# Fitting a minibinder to a nonpolar patch among charges

An exposed nonpolar patch surrounded by charged side chains poses a double problem: a binder has to shield the greasy groups from water while leaving the charges solvated or paired. Our target, a bacterial polymerase beta nucleotidyltransferase domain-containing protein, presents such a site, mostly along one helix.

Target sequence: MVDSYVETLRANQIRPNSVYLFGSYANGTPRDESDIDVAVVSEDLSGDQIEDQVLLMEHRWDVDLRIEPHAFRPEDFTPDNPWAAEIMRTGVRIV

Starting minibinder, 90 residues: HLLALFKNPAEQDRFIRLMFSRSAGRMKELVAPKSPEIAKKLEAVENKAKNGEEFDYDEALKVLKEGEKEEPSNVFISLRKELEKFKKAQ

Predicted complex (target, then binder):
């Protein structure tokens, strides 16, 4: 199902440089375990956090509403960014 | 949760407007065969979202619920849930 999400992004000209799965507990407090947190790193994202977030959420409708995407441009997804570093440490790279 | 993106009312408003604007075409297409009236309501709210007018969350939520009742598609369900989360957070 996350594979289907990645293919949907590609079909809509959003080509991931990398994709990481990470759990809702990565945010420091247990949440509904049904959430599927997905970090999407792509040069095709604009860098406007709101625009990129809406774009990624738009493409989950036909896949799975449990998907919670998190947008990054490659220059923002580095060890120097603590949030990105946590995702790299605790997540699973699938692309 | 995506709630961290909505630290102030301006960011929240922009997010909701943009989500509605990007979703409206699909929602209208899905619901128009069953209810042209709901499609017209969706377009009216969409125009407010696009034209910089003050966005009424209650009006938008009401129309989304009407559309979901006629066409329970994921786009209606997803947008309703997002609006409900933001209203609760306030």
């Amino acid at each position: 199902m996350v594979d289907s999400y990645v293919e949907t992004l590609r079909a809509n000209q959003i080509r991931p440089n990398s994709v990481y799965l990470f759990g809702s507990y990565a945010n420091g407090t247990p949440r509904d375990e049904s959430d599927i947190d997905v970090a999407v790193v792509s040069e095709d994202l604009s860098g406007d956090q709101i625009e990129d977030q809406v774009l990624l959420m738009e493409h989950r409708w036909d896949v799975d509403l449990r998907i919670e995407p998190h947008a990054f441009r490659p220059e923002d997804f580095t060890p120097d960014n603590p949030w990105a570093a946590e995702i790299m440490r605790t997540g699973v790279r699938i692309v | 949760h995506l709630l961290a993106l909505f630290k102030n009312p301006a960011e929240q408003d922009r997010f909701i407007r943009l989500m509605f604007s990007r979703s409206a075409g699909r929602m209208k297409e899905l619901v128009a065969p069953k209810s042209p009236e709901i499609a017209k309501k969706l377009e009216a709210v969409e125009n407010k979202a696009k034209n910089g007018e003050e966005f009424d969350y209650d009006e938008a939520l009401k129309v989304l619920k009407e559309g979901e009742k006629e066409e329970p598609s994921n786009v209606f369900i997803s947008l309703r849930k997002e609006l409900e989360k933001f209203k609760k957070a306030q």

All structures and binding effects described here are computed, and none comes from an experiment.

At the start, the binder's helix 2 follows the target helix from Ile50 to Trp61, while its helix 5 meets the region around target Arg60, Trp61 and Leu65. Each step makes one mutation in the reference, meaning the best binder so far, and is judged against it.

## Step 1: L2A

L2A is predicted to be advantageous and becomes the reference. Leu2, in the binder's N-terminal loop, lies against target Gln53 and Met57, whereas alanine keeps no stable contact. Losing contacts does not explain a gain, though the loop may settle more easily without the bulky side chain.

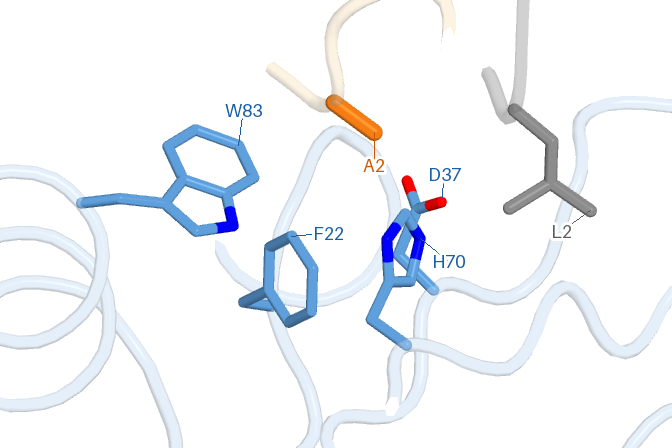
L2A near target Phe22, Asp37, His70 and Trp83, with the old binder overlaid on the new pose (old side chain gray, new orange, target residues blue). Here and below, any dashes link polar atoms that lie close in one sampled model; a bond that most other predictions lack is treated as absent in the text.

## Step 2: R26F

R26F underperforms in silico and is dropped. Arg26, on binder helix 2, rests on target Trp61 and forms a salt bridge with Asp62. Phenylalanine keeps the tryptophan contact but cannot pair with the acid. Although binder Leu5 gains contact with target His70, this charged edge seems to suit arginine better.

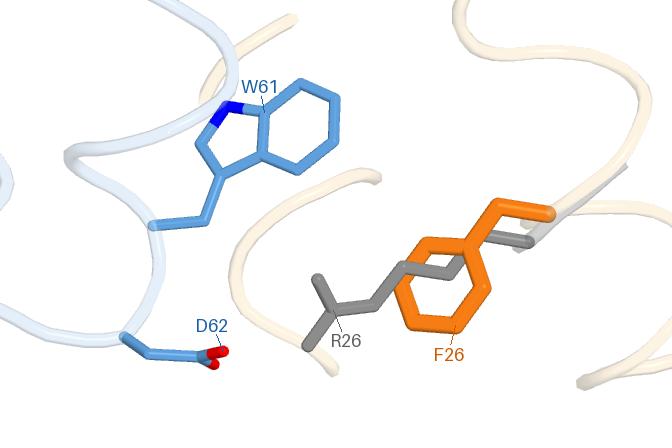
R26F beside target Trp61 and Asp62.

## Step 3: F15I

With F15I, predicted binding is weaker, so the reference stands. From binder helix 2, the Phe15 ring spans target Ile50, Gln53, Val54 and Met57. Isoleucine reaches only Ile50, and binder Arg22 loses touch with target Val54. Hydrophobicity without the ring's reach appears insufficient.

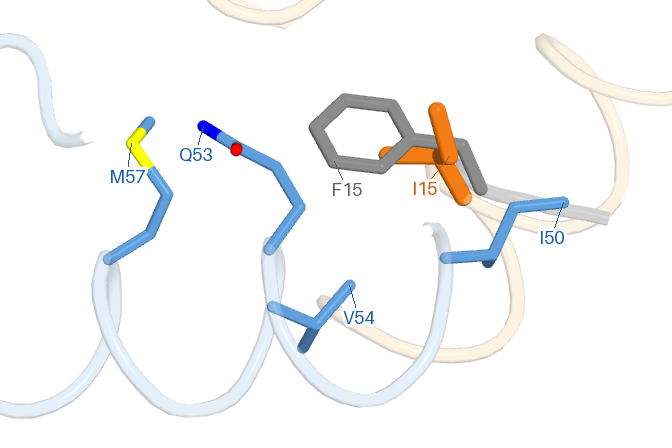
F15I with target Ile50, Gln53, Val54 and Met57.

## Step 4: M19L

M19L is predicted to be tolerated, performing about as well as the reference, and is not adopted. Met19, on binder helix 2, touches target Val54 and Met57. The shorter, branched leucine retains only Val54, at no evident cost in this design.

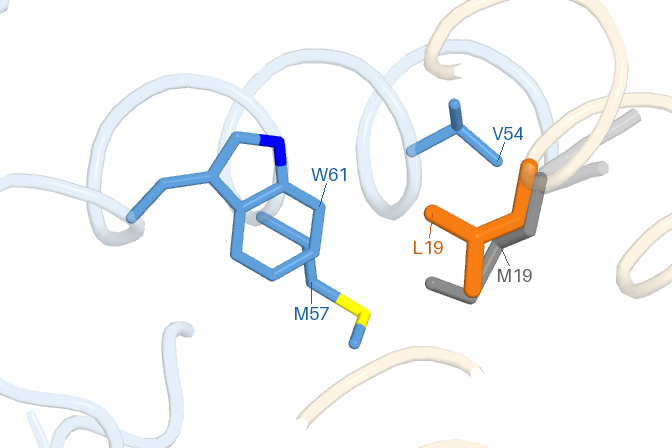
M19L with target Val54, Met57 and Trp61.

## Step 5: E68S

E68S outperforms the reference in silico by a wide margin and is carried forward with L2A. Neither glutamate nor serine at this position on binder helix 4 makes a lasting target contact. Elsewhere, binder Leu5 replaces Phe6 against target Gln49, binder Ser23 eases away from target Trp61, and binder Arg26 loses its salt bridge to target Asp62.

These shifts do not explain the gain. Removing a negative charge might reduce repulsion from an acidic target, or alter how the binder's helices sit together.

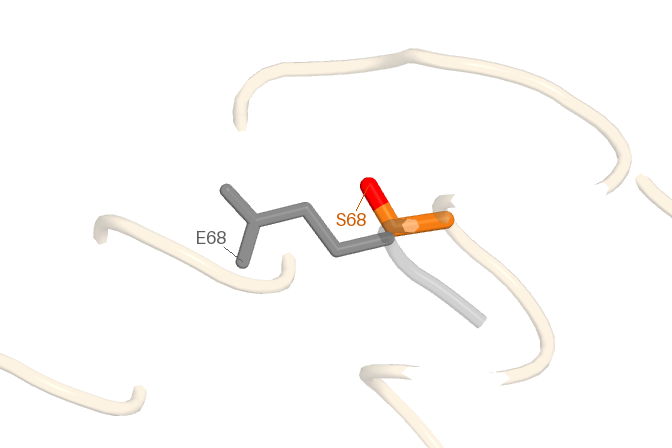
E68S, with the old binder overlaid on the new pose and no target residue near enough to draw.

## Step 6: M19L

Made in the reference carrying E68S, M19L is predicted to bind far worse and is rejected. Leucine again keeps target Val54 and loses Met57, while binder Leu5 and Ser78 leave target Gln49 and Leu65, respectively. The local loss matches step 4, so a mutation's cost evidently depends on the surrounding sequence.

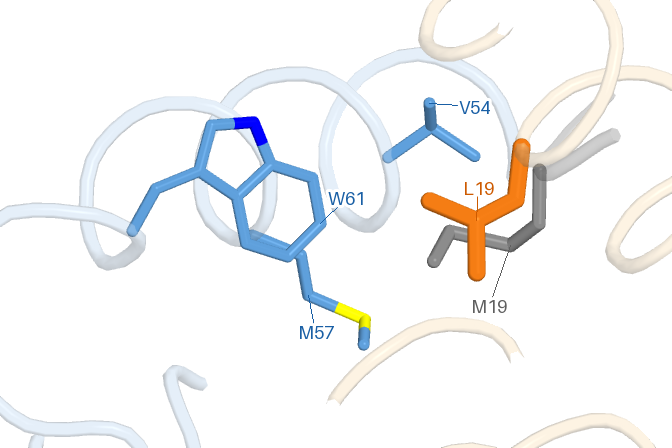
M19L beside target Val54, Met57 and Trp61.

## Step 7: E11W

E11W is computed to be highly unfavorable. Glu11, on binder helix 2, leans on target Ile50, and tryptophan extends that contact to Gln49. However, binder Leu5 loses target Gln49 and binder Leu18 loses target Ile50, suggesting that the large ring displaces its neighbors. Glutamate stays.

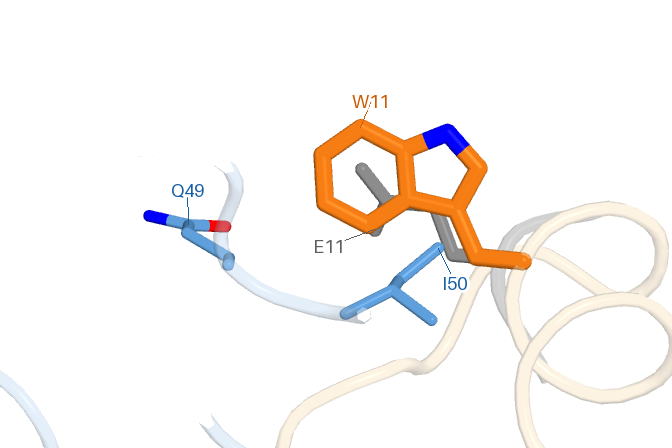
E11W with target Gln49 and Ile50.

## Step 8: R22G

Predicted binding is much weaker with R22G, which is discarded. Arg22, on binder helix 2, lays its long side chain across target Val54 and Glu58 and pairs with the Glu58 carboxylate. Glycine only grazes Glu58. The loss probably combines missing packing, a missing salt bridge and glycine's poor ability to support a helix.

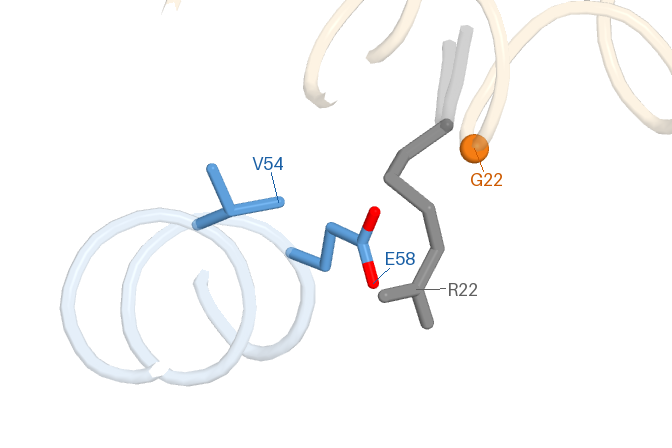
R22G with target Val54 and Glu58.

## Step 9: S78D

S78D is predicted to be severely damaging and is not kept. In the reference, Ser78 on binder helix 5 sits against target Leu65. Aspartate preserves this, adds a salt bridge to target Arg60, and both touches and hydrogen-bonds to Trp61. These richer contacts do not account for the result; stripping water from a carboxylate may cost more than they repay.

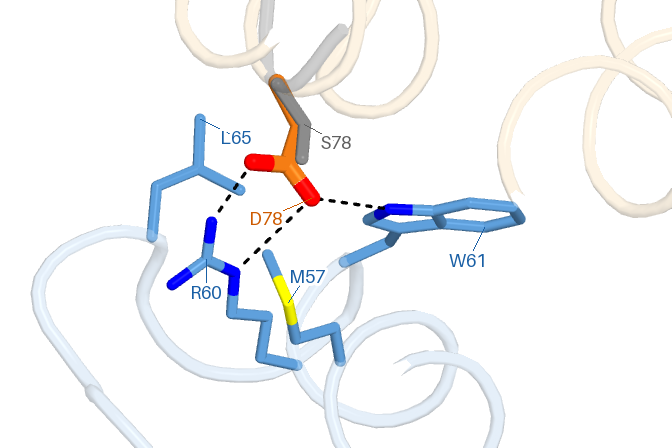
S78D among target Met57, Arg60, Trp61 and Leu65.

## Step 10: F6Q

F6Q underperforms badly in silico, so phenylalanine remains. Phe6, on binder helix 1, covers target Ile50 and Gln53, while glutamine finds no persistent partner. A flexible polar amide is presumably a poor substitute for a ring that shields nonpolar surface.

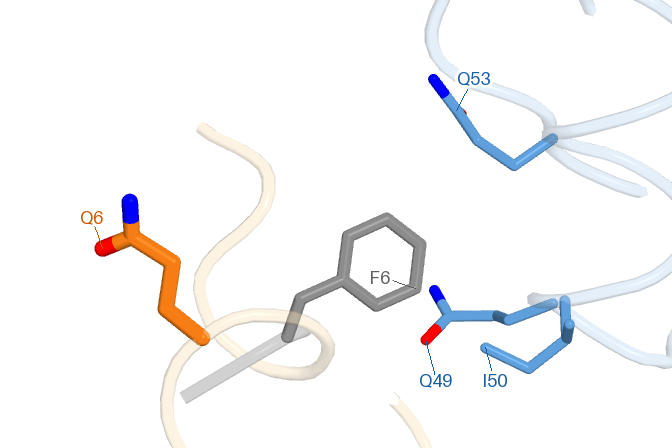
F6Q with target Gln49, Ile50 and Gln53.

## Step 11: L18I

The L18I variant is predicted to bind far worse and is set aside. Leu18, on binder helix 2, meets target Ile50, Glu51 and Val54, but isoleucine meets only Val54. Because the two are isomers, shape is the likely cause: branching nearer the backbone changes where the methyl groups can reach.

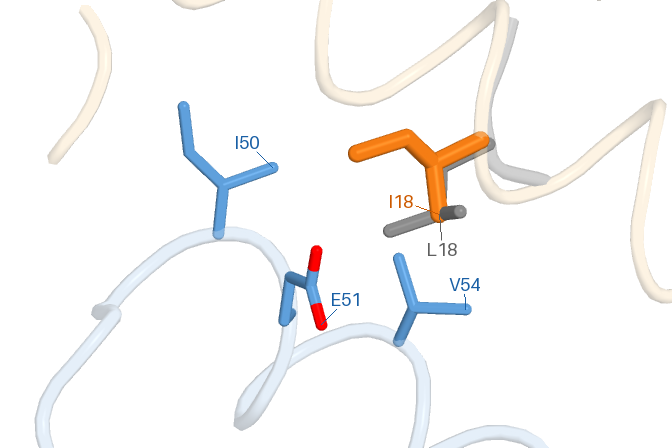
L18I with target Ile50, Glu51 and Val54.

## Step 12: S78R

S78R is computed to be strongly unfavorable, and serine stays. Arginine trades target Leu65 for contact with Trp61 and a salt bridge to Asp62. Meanwhile, binder Arg26 leaves target Trp61, and binder Asn74 loses its hydrogen bond to that residue's backbone. Together with S78D, this suggests that the position suits a small, neutral side chain.

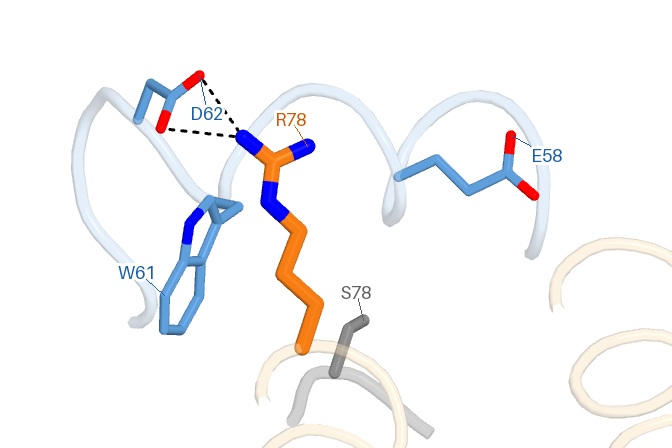
S78R near target Glu58, Trp61 and Asp62, with the old binder overlaid on the new pose.

## Step 13: E82I

E82I makes predicted binding much weaker and is rejected. Glu82, on binder helix 5, contacts target Met57 and forms a salt bridge with Arg60, although it lies near the like-charged target Glu68. Isoleucine removes that repulsion but scarcely reaches Met57 or Arg60. The lost interactions apparently outweigh the relief.

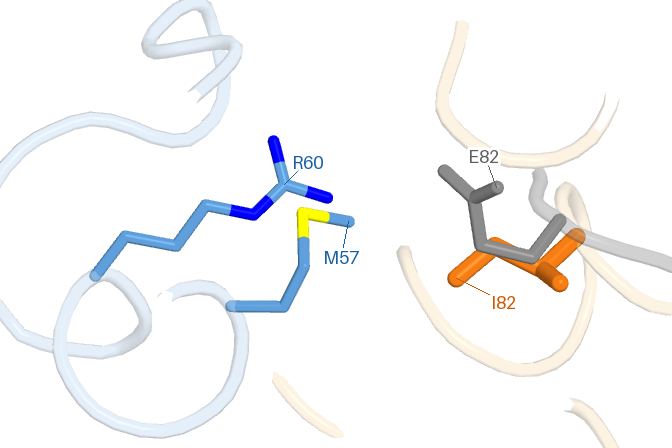
E82I with target Met57 and Arg60.

## Step 14: S23D

S23D is predicted to be very damaging, leaving the reference unchanged. Ser23, on binder helix 2, only brushes target Trp61, whereas aspartate presses against it. Binder Arg22 also loses its packing against target Glu58. An added carboxylate may be unwelcome beside an aromatic ring on an acidic stretch of the target.

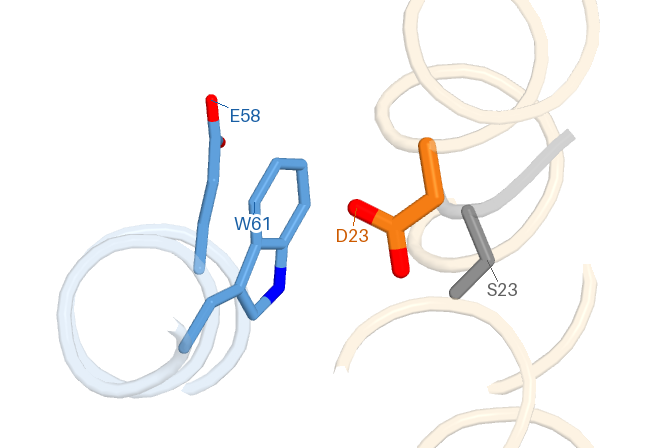
S23D with target Glu58 and Trp61.

## Step 15: H1Q

In silico, H1Q greatly underperforms and is dropped. His1, at the binder's N terminus, has only glancing contact with target Asp37, Glu68 and His70, and glutamine similarly skims target Asp35 and Glu68. Such faint contacts leave the large effect unexplained, though binder Leu5 and Ser78 also slip off target Gln49 and Leu65.

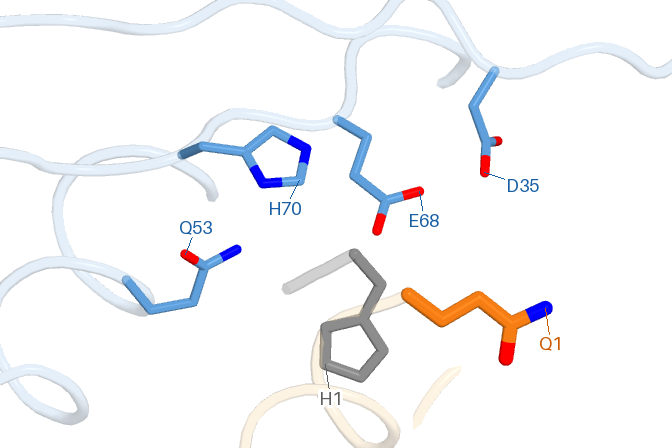
H1Q near target Asp35, Gln53, Glu68 and His70.

## Step 16: E82Q

E82Q is computed to be very unfavorable, so glutamate is retained. Glutamine has nearly the same shape and still contacts target Met57, but the salt bridge to Arg60 disappears. A hydrogen bond gained between binder Ser78 and target Arg60 does not rescue it. Read alongside E82I, this points to the negative charge as the useful feature.

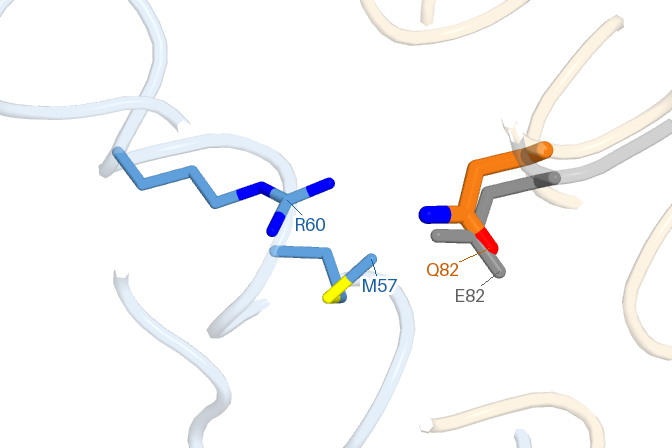
E82Q with target Met57 and Arg60.

## Step 17: H1N

With H1N, the binder is predicted to bind much worse, and histidine stays. In place of histidine's faint contacts, binder Asn1 makes a backbone hydrogen bond to target Glu68, as does binder Ala2. Binder Leu5 loses target Gln49. As with H1Q, local contacts offer no clear explanation, though both mutations may reposition the N-terminal segment.

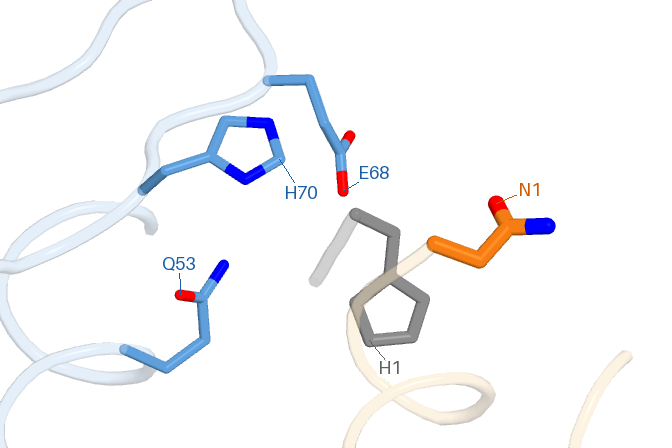
H1N near target Gln53, Glu68 and His70.

## Step 18: F15I

Repeated with E68S present, F15I is predicted to be severely damaging and is rejected. Isoleucine again holds target Ile50 but gives up Gln53, Val54 and Met57. Binder Phe6 also loses target Gln53, and binder Arg22 loses target Val54. Agreement with step 3 strengthens the inference that this position needs a broad side chain.

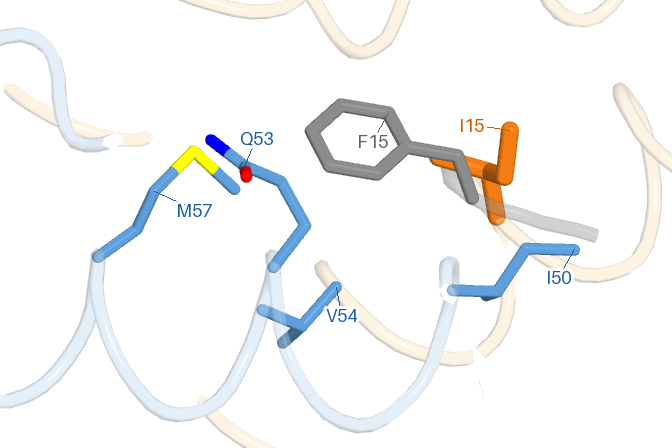
F15I beside target Ile50, Gln53, Val54 and Met57.

## What this target wants from a binder

The best design comes from step 5, carries L2A and E68S, and is predicted to bind far better than the start, with a confidently modelled interface.

Final sequence: HALALFKNPAEQDRFIRLMFSRSAGRMKELVAPKSPEIAKKLEAVENKAKNGEEFDYDEALKVLKEGSKEEPSNVFISLRKELEKFKKAQ

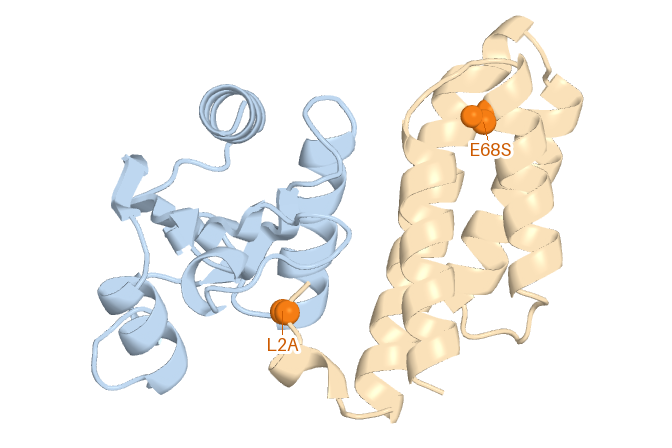
The whole final complex, with the target pale blue, the binder pale orange and the L2A and E68S side chains as orange spheres.

The predictions favor closely fitted nonpolar side chains over target Ile50, Val54 and Met57: aromatic rings at binder positions 6 and 15, leucine at 18 and methionine at 19. Around this core they favor complementary charges, with binder Arg22 facing target Glu58 and binder Glu82 facing target Arg60. Binder Arg14 pairs with target Asp48 and Glu51, although no step tests it. Binder Arg26 and the likewise untested Asn74, Val75 and Ile77 cover the region of target Trp61 and Leu65.

Elsewhere in the binder, the predictions favor histidine at position 1 and small, neutral residues at 2, 23, 68 and 78. Every mutation after E68S fares far worse, including one tolerated earlier, so the size of those losses may partly reflect a sensitive reference.

The changes to avoid, by these predictions, are shortening or rebranching the core side chains, removing the charges at binder positions 22 and 82, placing a bulky ring at 11, and introducing charge at 23 or 78, even when doing so creates new contacts.